Biochemist: The target is the ribosomal processing cysteine protease Prp from Congzhengia.

Target sequence: MTEICVYRKNKDIVKYSVSGHTGFGPAGEDIVCAAVSALCQAALNGLTDVVGIKAGFEVREGYLACIIPETISEPERRDADILLKTLVLSLKDLEEQYGDYITITELEV

Starting minibinder: SEEQIREVLRRLKAIFRRMNELLRVMQGPDEEAREAAREEHRRLFAEAVALGVRLFALLAERARENQ

This is the structural model for those sequences.
């Protein structure tokens, strides 16, 4: 099971986290985990290399969180929101199709 | 084959695990290490994309065999 948390402050996504098994599961679960990982890394590349913000990371075995700094400018926030909303939309599409392998929780901070 | 699918998935898991560790290095104090980690992270993502294409081909082949 791949577990995703999306953290919002009002309408702004300020953090997302991904966690899951460190071993092998059924092939369907491993395929979904790879897709989630690729989407999350693509969004991270967009934040750092296209928008140009310095995101924070919390990394441990089977867990990654990406933290959006409160210090980014309003234009940077707008551009980051487009990327993050696109990521969340894509992850929700995966959950709709593969709900046995992925769970998304949205939290207000 | 099922073994080929499993091997691609195994490699993808290893790649993403390494990429996550490189994110930690990119937050660290050593500028030379940060630049090397950024470069390796990009190379690994490119490899992951290529493996994703191979995975789709293998899954399509399996689906045809099951018809």
């Amino acid at each position: 099971m791949t577990e995703i948390c999306v953290y919002r402050k009002n309408k702004d996504i300020v953090k997302y986290s991904v966690s899951g098994h460190t071993g092998f599961g059924p092939a369907g679960e491993d395929i979904v985990c790879a897709a989630v990982s690729a989407l999350c890394q693509a969004a991270l590349n967009g934040l750092t290399d296209v928008v140009g913000i310095k995101a924070g990371f919390e990394v441990r075995e089977g867990y990654l969180a990406c933290i959006i700094p409160e210090t980014i400018s309003e234009p940077e926030r707008r551009d980051a929101d487009i990327l993050l909303k696109t990521l969340v939309l894509s992850l929700k599409d995966l959950e709709e199709q593969y709900g046995d392998y992925i769970t998304i929780t949205e939290l207000e901070v | 084959s099922e073994e080929q699918i499993r091997e691609v998935l195994r490699r993808l898991k290893a790649i993403f695990r390494r990429m996550n560790e490189l994110l930690r290095v990119m937050q660290g104090p050593d500028e030379e290490a940060r630049e090397a980690a950024r470069e390796e992270h990009r190379r690994l993502f490119a490899e992951a994309v290529a493996l994703g294409v191979r995975l789709f081909a293998l899954l399509a082949e399996r689906a045809r065999e099951n018809q």

Every structure and change in binding discussed here is predicted, not measured.

Rate the binder mutation L23→F as positive, negative or null for affinity.

Structural biologist: Strongly negative, by prediction. L23, on the binder's first helix, rests against target F57 and L64. Phenylalanine leaves no reliable pose, perhaps because its ring is too bulky there. The starting design remains our template, the best so far.

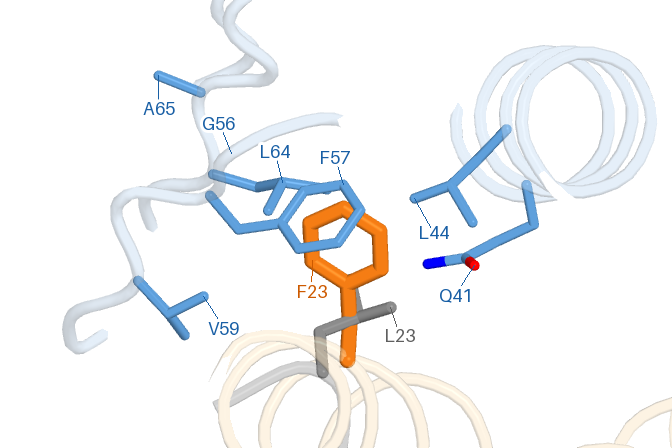
L23→F laid onto the earlier pose near target F57 and L64, with the old side chain gray, the new orange and target residues blue. In every panel, a dashed line is a polar contact in that particular model; only those that persist from model to model count as bonds in the text.

Biochemist: Does E21→I weaken or strengthen the association?

Structural biologist: Neither, in the model. Glutamate and isoleucine alike make no lasting target contact here, and the template keeps E21.

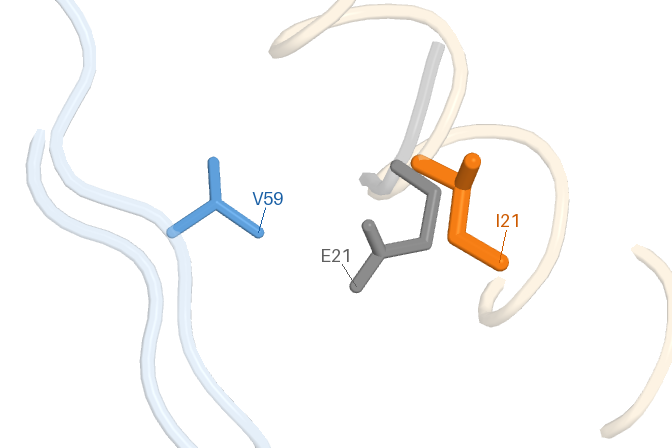
E21→I, with target V59.

Biochemist: Do L12→I and F16→L together make a better binder?

Structural biologist: No, a far worse one is predicted. Binder L12 only grazes target A34, while F16 lies across A34, S37, A38 and Q41. The candidate cannot be placed confidently. I suspect the lost ring, but the two mutations aren't separated.

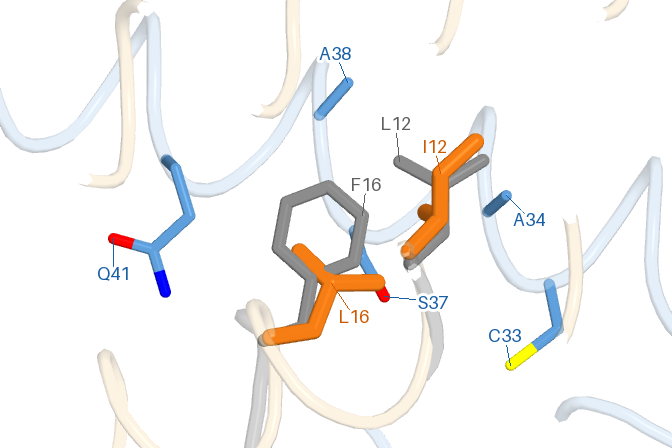
L12→I and F16→L laid onto the earlier pose, with target A34, S37, A38 and Q41.

Biochemist: With N20→Y, is binding increased, decreased or unchanged?

Structural biologist: Decreased, as computed. Binder N20 hydrogen-bonds to target Q41, and with tyrosine the pose becomes uncertain. The large ring may not fit where a small amide does.

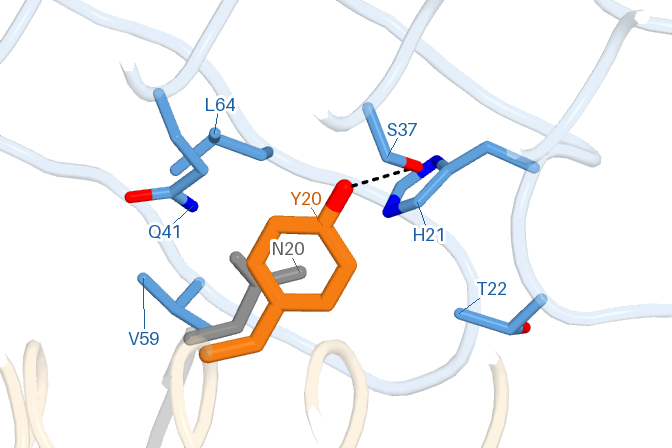
N20→Y, with target H21, Q41 and L64.

Biochemist: How do you rate F16→Q for affinity?

Structural biologist: The prediction is strongly negative, with no dependable pose. The small side chains of target A34 and A38 probably leave a shallow surface that a flat, nonpolar ring covers better than a flexible amide.

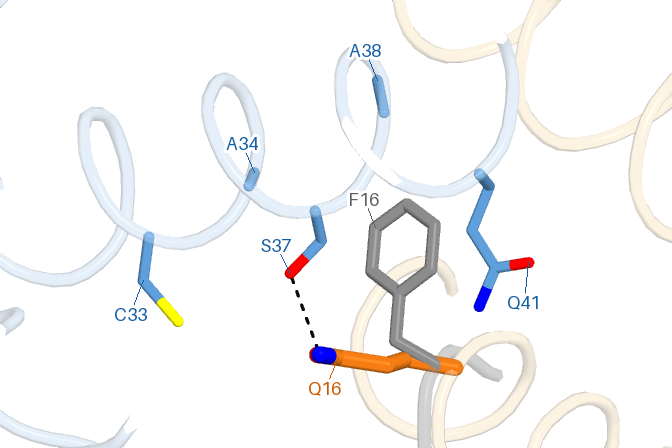
F16→Q, with target A34, S37, A38 and Q41.

Biochemist: Does R10→Y weaken or strengthen the association?

Structural biologist: It is expected to weaken it greatly. Binder R10 leans on target F24, whereas the tyrosine candidate finds no convincing placement. That contact doesn't explain so large a loss.

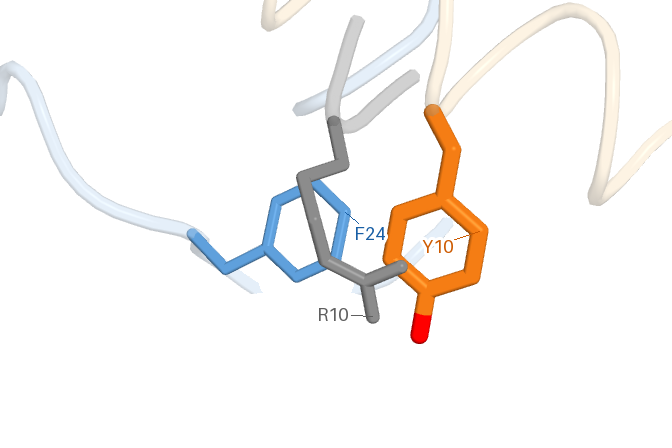
R10→Y, with target F24.

Biochemist: Does H41→R make this a better binder?

Structural biologist: Yes, the model says so. On the second helix, binder H41 hydrogen-bonds to target Q41. Arginine, longer and richer in hydrogen-bond donors, reaches both Q41 and N45. Binder L23 also gains contact with target V59, and binder R38 forms a salt bridge with target D49. This candidate becomes the template.

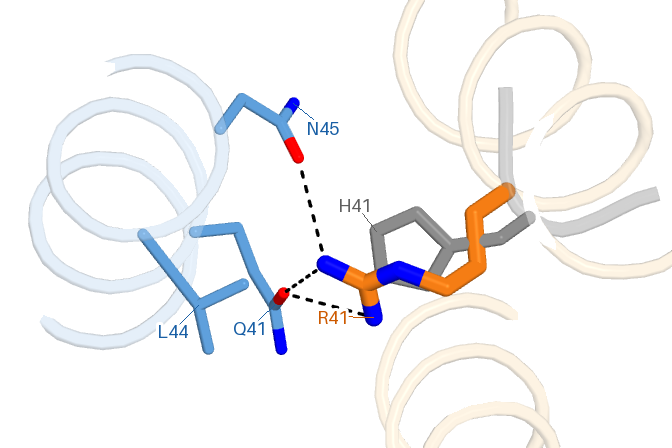
H41→R, with target Q41 and N45.

Biochemist: How would you classify the effect of L9→V on binding?

Structural biologist: A predicted decrease. Binder L9, early in the first helix, touches target D30 and I31; valine keeps only D30, probably for lack of reach. Binder L55 picks up I31, but binder L23 loses target L64.

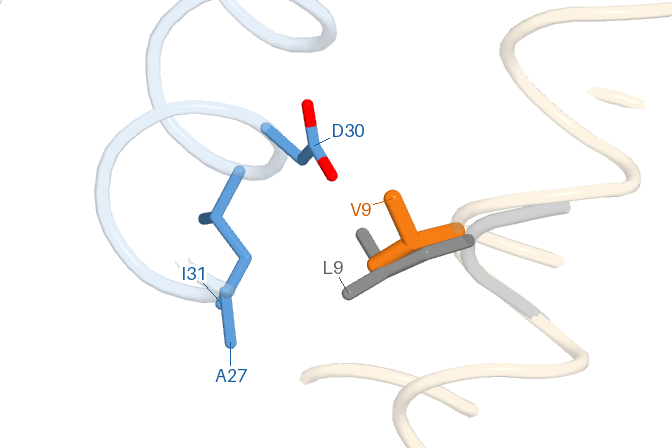
L9→V, with target D30 and I31.

Biochemist: Is K13→R positive, negative or null for affinity?

Structural biologist: Null, by prediction. Binder K13, on the first helix, hydrogen-bonds to the backbone of target G23 and forms a salt bridge with D30. Arginine merely rests against G23, which suggests those polar bonds add little overall. The template keeps K13.

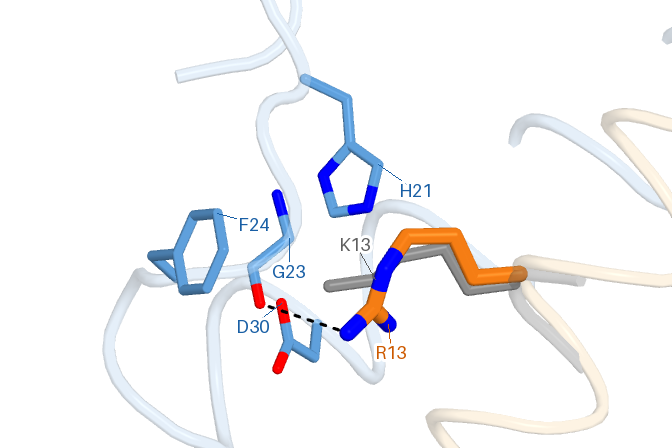
K13→R, with target G23 and D30.

Biochemist: Does R24→K weaken or strengthen the association?

Structural biologist: Neither, as modelled. Lysine retains binder R24's packing against target V59 but drops the hydrogen bond to its backbone, so that bond seems dispensable. The template stands.

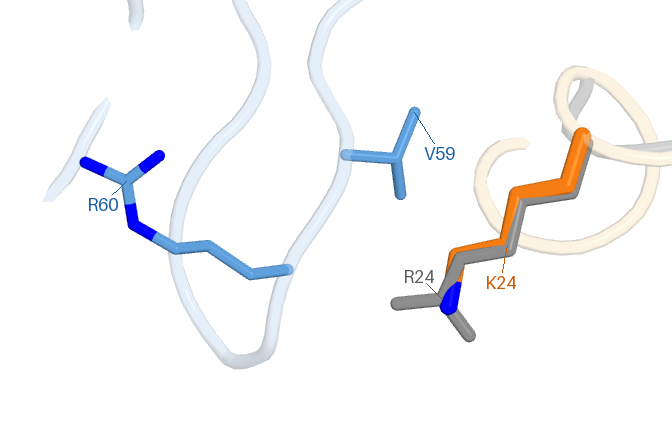
R24→K, with target V59 and R60.

Biochemist: Does pairing N20→E with R43→E give a better binder?

Structural biologist: No, it is predicted to be about the same and isn't carried forward. Binder position 20 trades its hydrogen bond with target Q41 for one with H21, and nestles against H21 and L64. Binder K13 gains contacts with target T22 and the H21 backbone, while binder position 43 stays out of steady contact. Gains and losses may cancel.

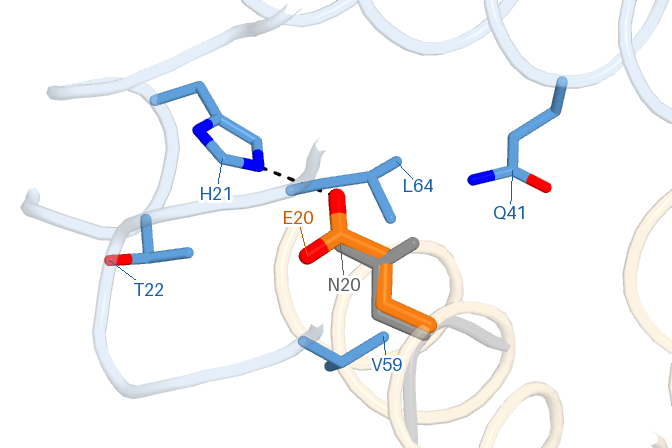
N20→E, with target H21, Q41 and L64.

Biochemist: Does M19→F leave binding increased, decreased or unchanged?

Structural biologist: Sharply decreased, in the model. Binder M19, on the first helix, lies against target Q41, and phenylalanine gives no trustworthy pose. The spot may need methionine's slim, flexible chain.

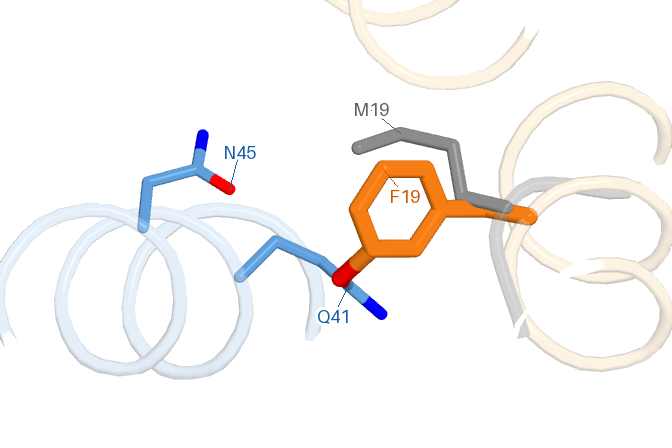
M19→F, with target Q41 and N45.

Biochemist: Rate N20→Q plus F45→Q for affinity.

Structural biologist: Strongly negative, as computed, with the pose unresolved. In the template, N20 bonds to target Q41, and F45 on the second helix covers target A38, Q41 and A42. Losing that nonpolar cover is a plausible cause, though either mutation could contribute.

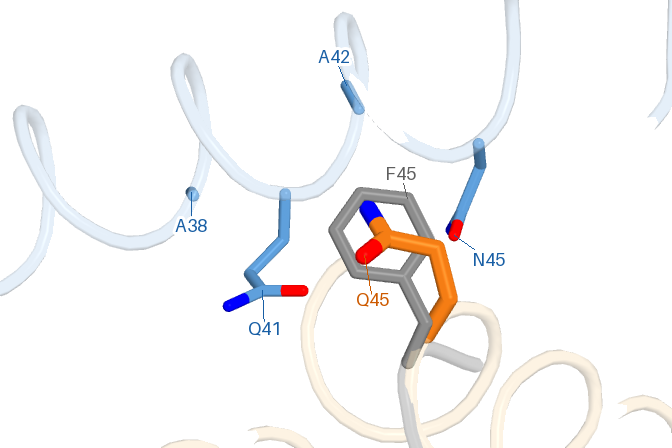
F45→Q, with target A38, Q41 and A42.

Biochemist: Do K13→G and M19→I together weaken or strengthen the association?

Structural biologist: They are predicted to weaken it greatly. Glycine gives up target G23 and D30 and may loosen the helix, while isoleucine still touches target Q41. Binder F16 also loses its packing against target A34, and binder R38 against target D49. The blame can't be divided.

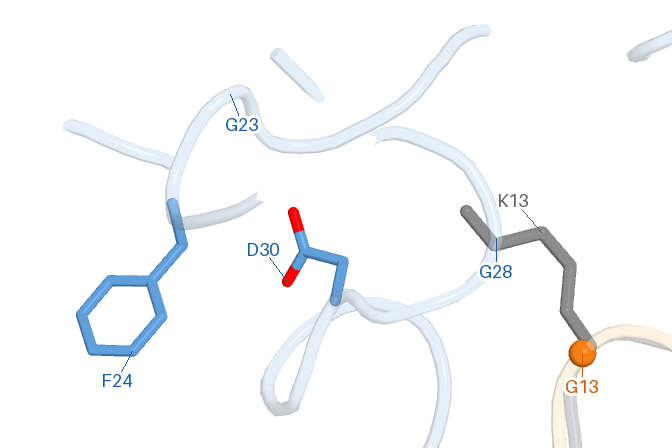
K13→G, with target G23 and D30.

Biochemist: Does M19→L with R41→H make a better binder?

Structural biologist: No, the model gives a far worse one, with no secure placement. It removes the arginine that bonds to target Q41 and N45. Yet the starting design has a defined pose and differs from this candidate only at position 19, so leucine there probably hurts too.

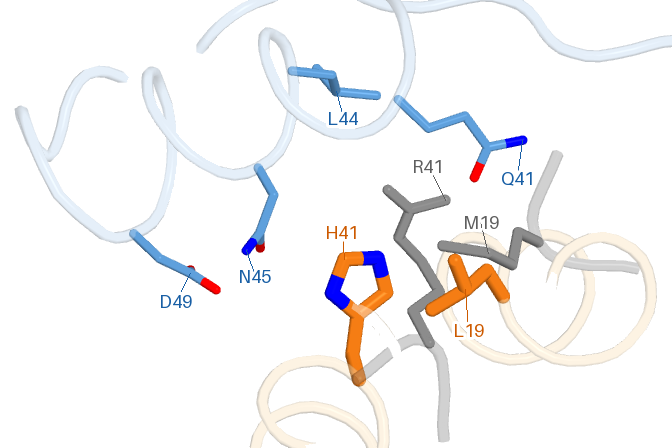
M19→L and R41→H, with target Q41 and N45.

Biochemist: Classify the effect of F16→Q, now on the template carrying R41.

Structural biologist: Predicted binding is again greatly decreased. This time there is a pose, in which glutamine touches only target S37, giving up A34, A38 and Q41. That supports the idea that the ring's broad coverage matters.

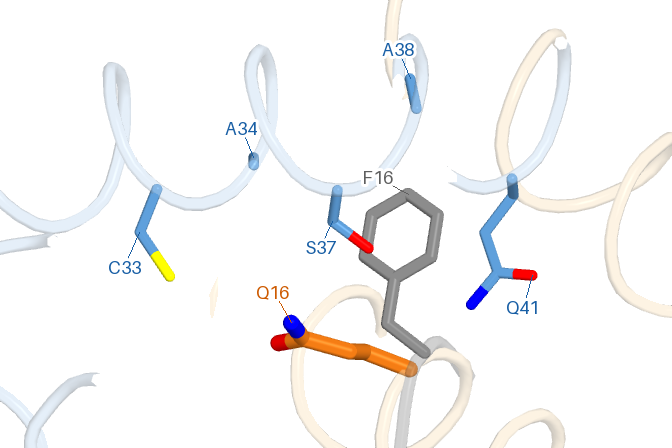
F16→Q, with target A34, S37, A38 and Q41.

Biochemist: Is K13→F positive, negative or null for affinity?

Structural biologist: Positive, by prediction. Lysine's hydrogen bond and salt bridge go, but the ring settles against target H21, G23, D30, C33 and A34. Burying this wider patch probably outweighs polar bonds that must compete with water. The template now carries F13 and R41.

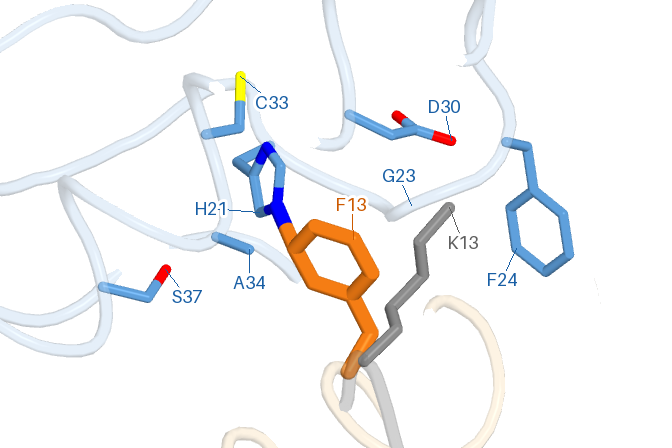
K13→F, with target H21, G23, D30, C33 and A34.

Biochemist: Do R38→M and E39→R weaken or strengthen the association?

Structural biologist: They strengthen it, in the model. On the binder's second helix, M38 stays against target D49 without arginine's salt bridge, and position 39 has no persistent contact before or after. The contacts don't explain the gain, and neither mutation can be credited alone. Both enter the template.

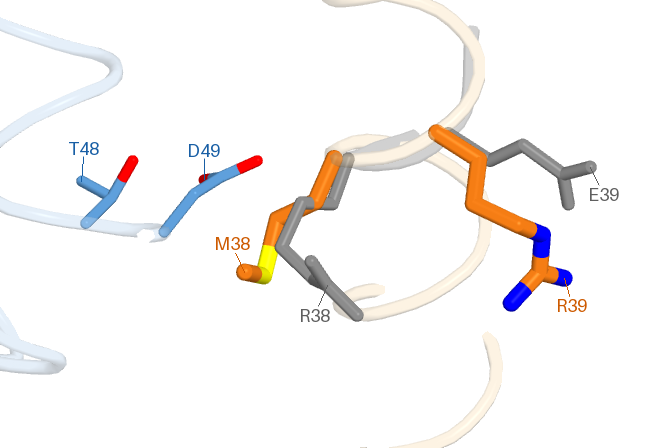
R38→M and E39→R, with target T48 and D49.

Biochemist: Does Q27→K make this a better binder?

Structural biologist: No, a worse one is expected. Late in the binder's first helix, both residues touch target F57 and hydrogen-bond to its backbone, and binder L23 even gains target L44. The contacts leave the loss unexplained, and Q27 stays.

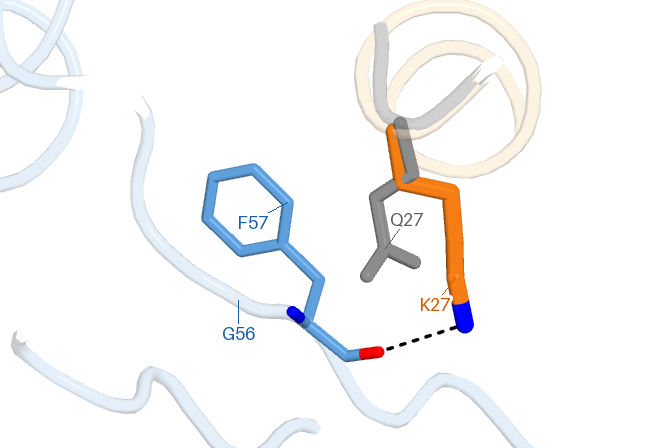
Q27→K, with target G56 and F57.

Biochemist: Which design is best overall?

Structural biologist: The one carrying K13→F, R38→M, E39→R and H41→R. It is predicted to bind far better than the start, with a confidently modelled interface.

Final sequence: SEEQIREVLRRLFAIFRRMNELLRVMQGPDEEAREAAMRERRRLFAEAVALGVRLFALLAERARENQ

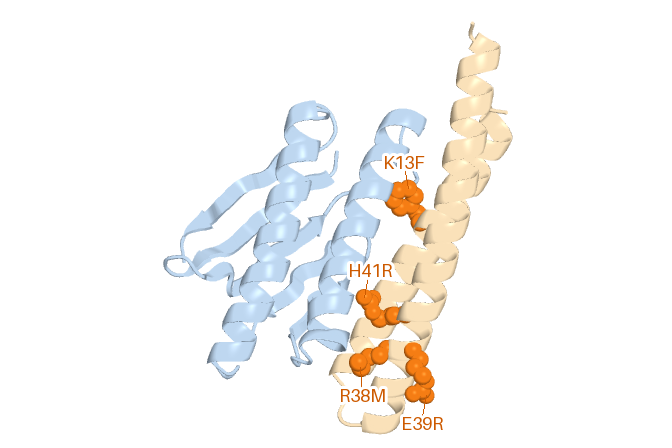
The final complex, with the target pale blue, the binder pale orange and side chains that differ from the start as orange spheres.

Biochemist: So what does this target want from a binder?

Structural biologist: The predictions favor nonpolar cover along the target's helical stretch from D30 to A42. That means binder leucine at 9 to reach target I31, and phenylalanine at 13 over G23 and C33, at 16 over A34 and A38, and probably at 45 over A42. Around target Q41, they favor binder methionine at 19, asparagine or possibly glutamate at 20, and arginine at 41, which also reaches target N45. Binder leucine at 23 and glutamine at 27 suit the strand around target F57, and binder M38 and R39 are favored as a pair.

They disfavor the aromatic replacements tried at binder positions 10, 19, 20 and 23, along with shortening L9, removing the F16 ring or putting lysine at 27. Several polar bonds appear expendable, and of the rings introduced, only the one at binder position 13 improves predicted binding.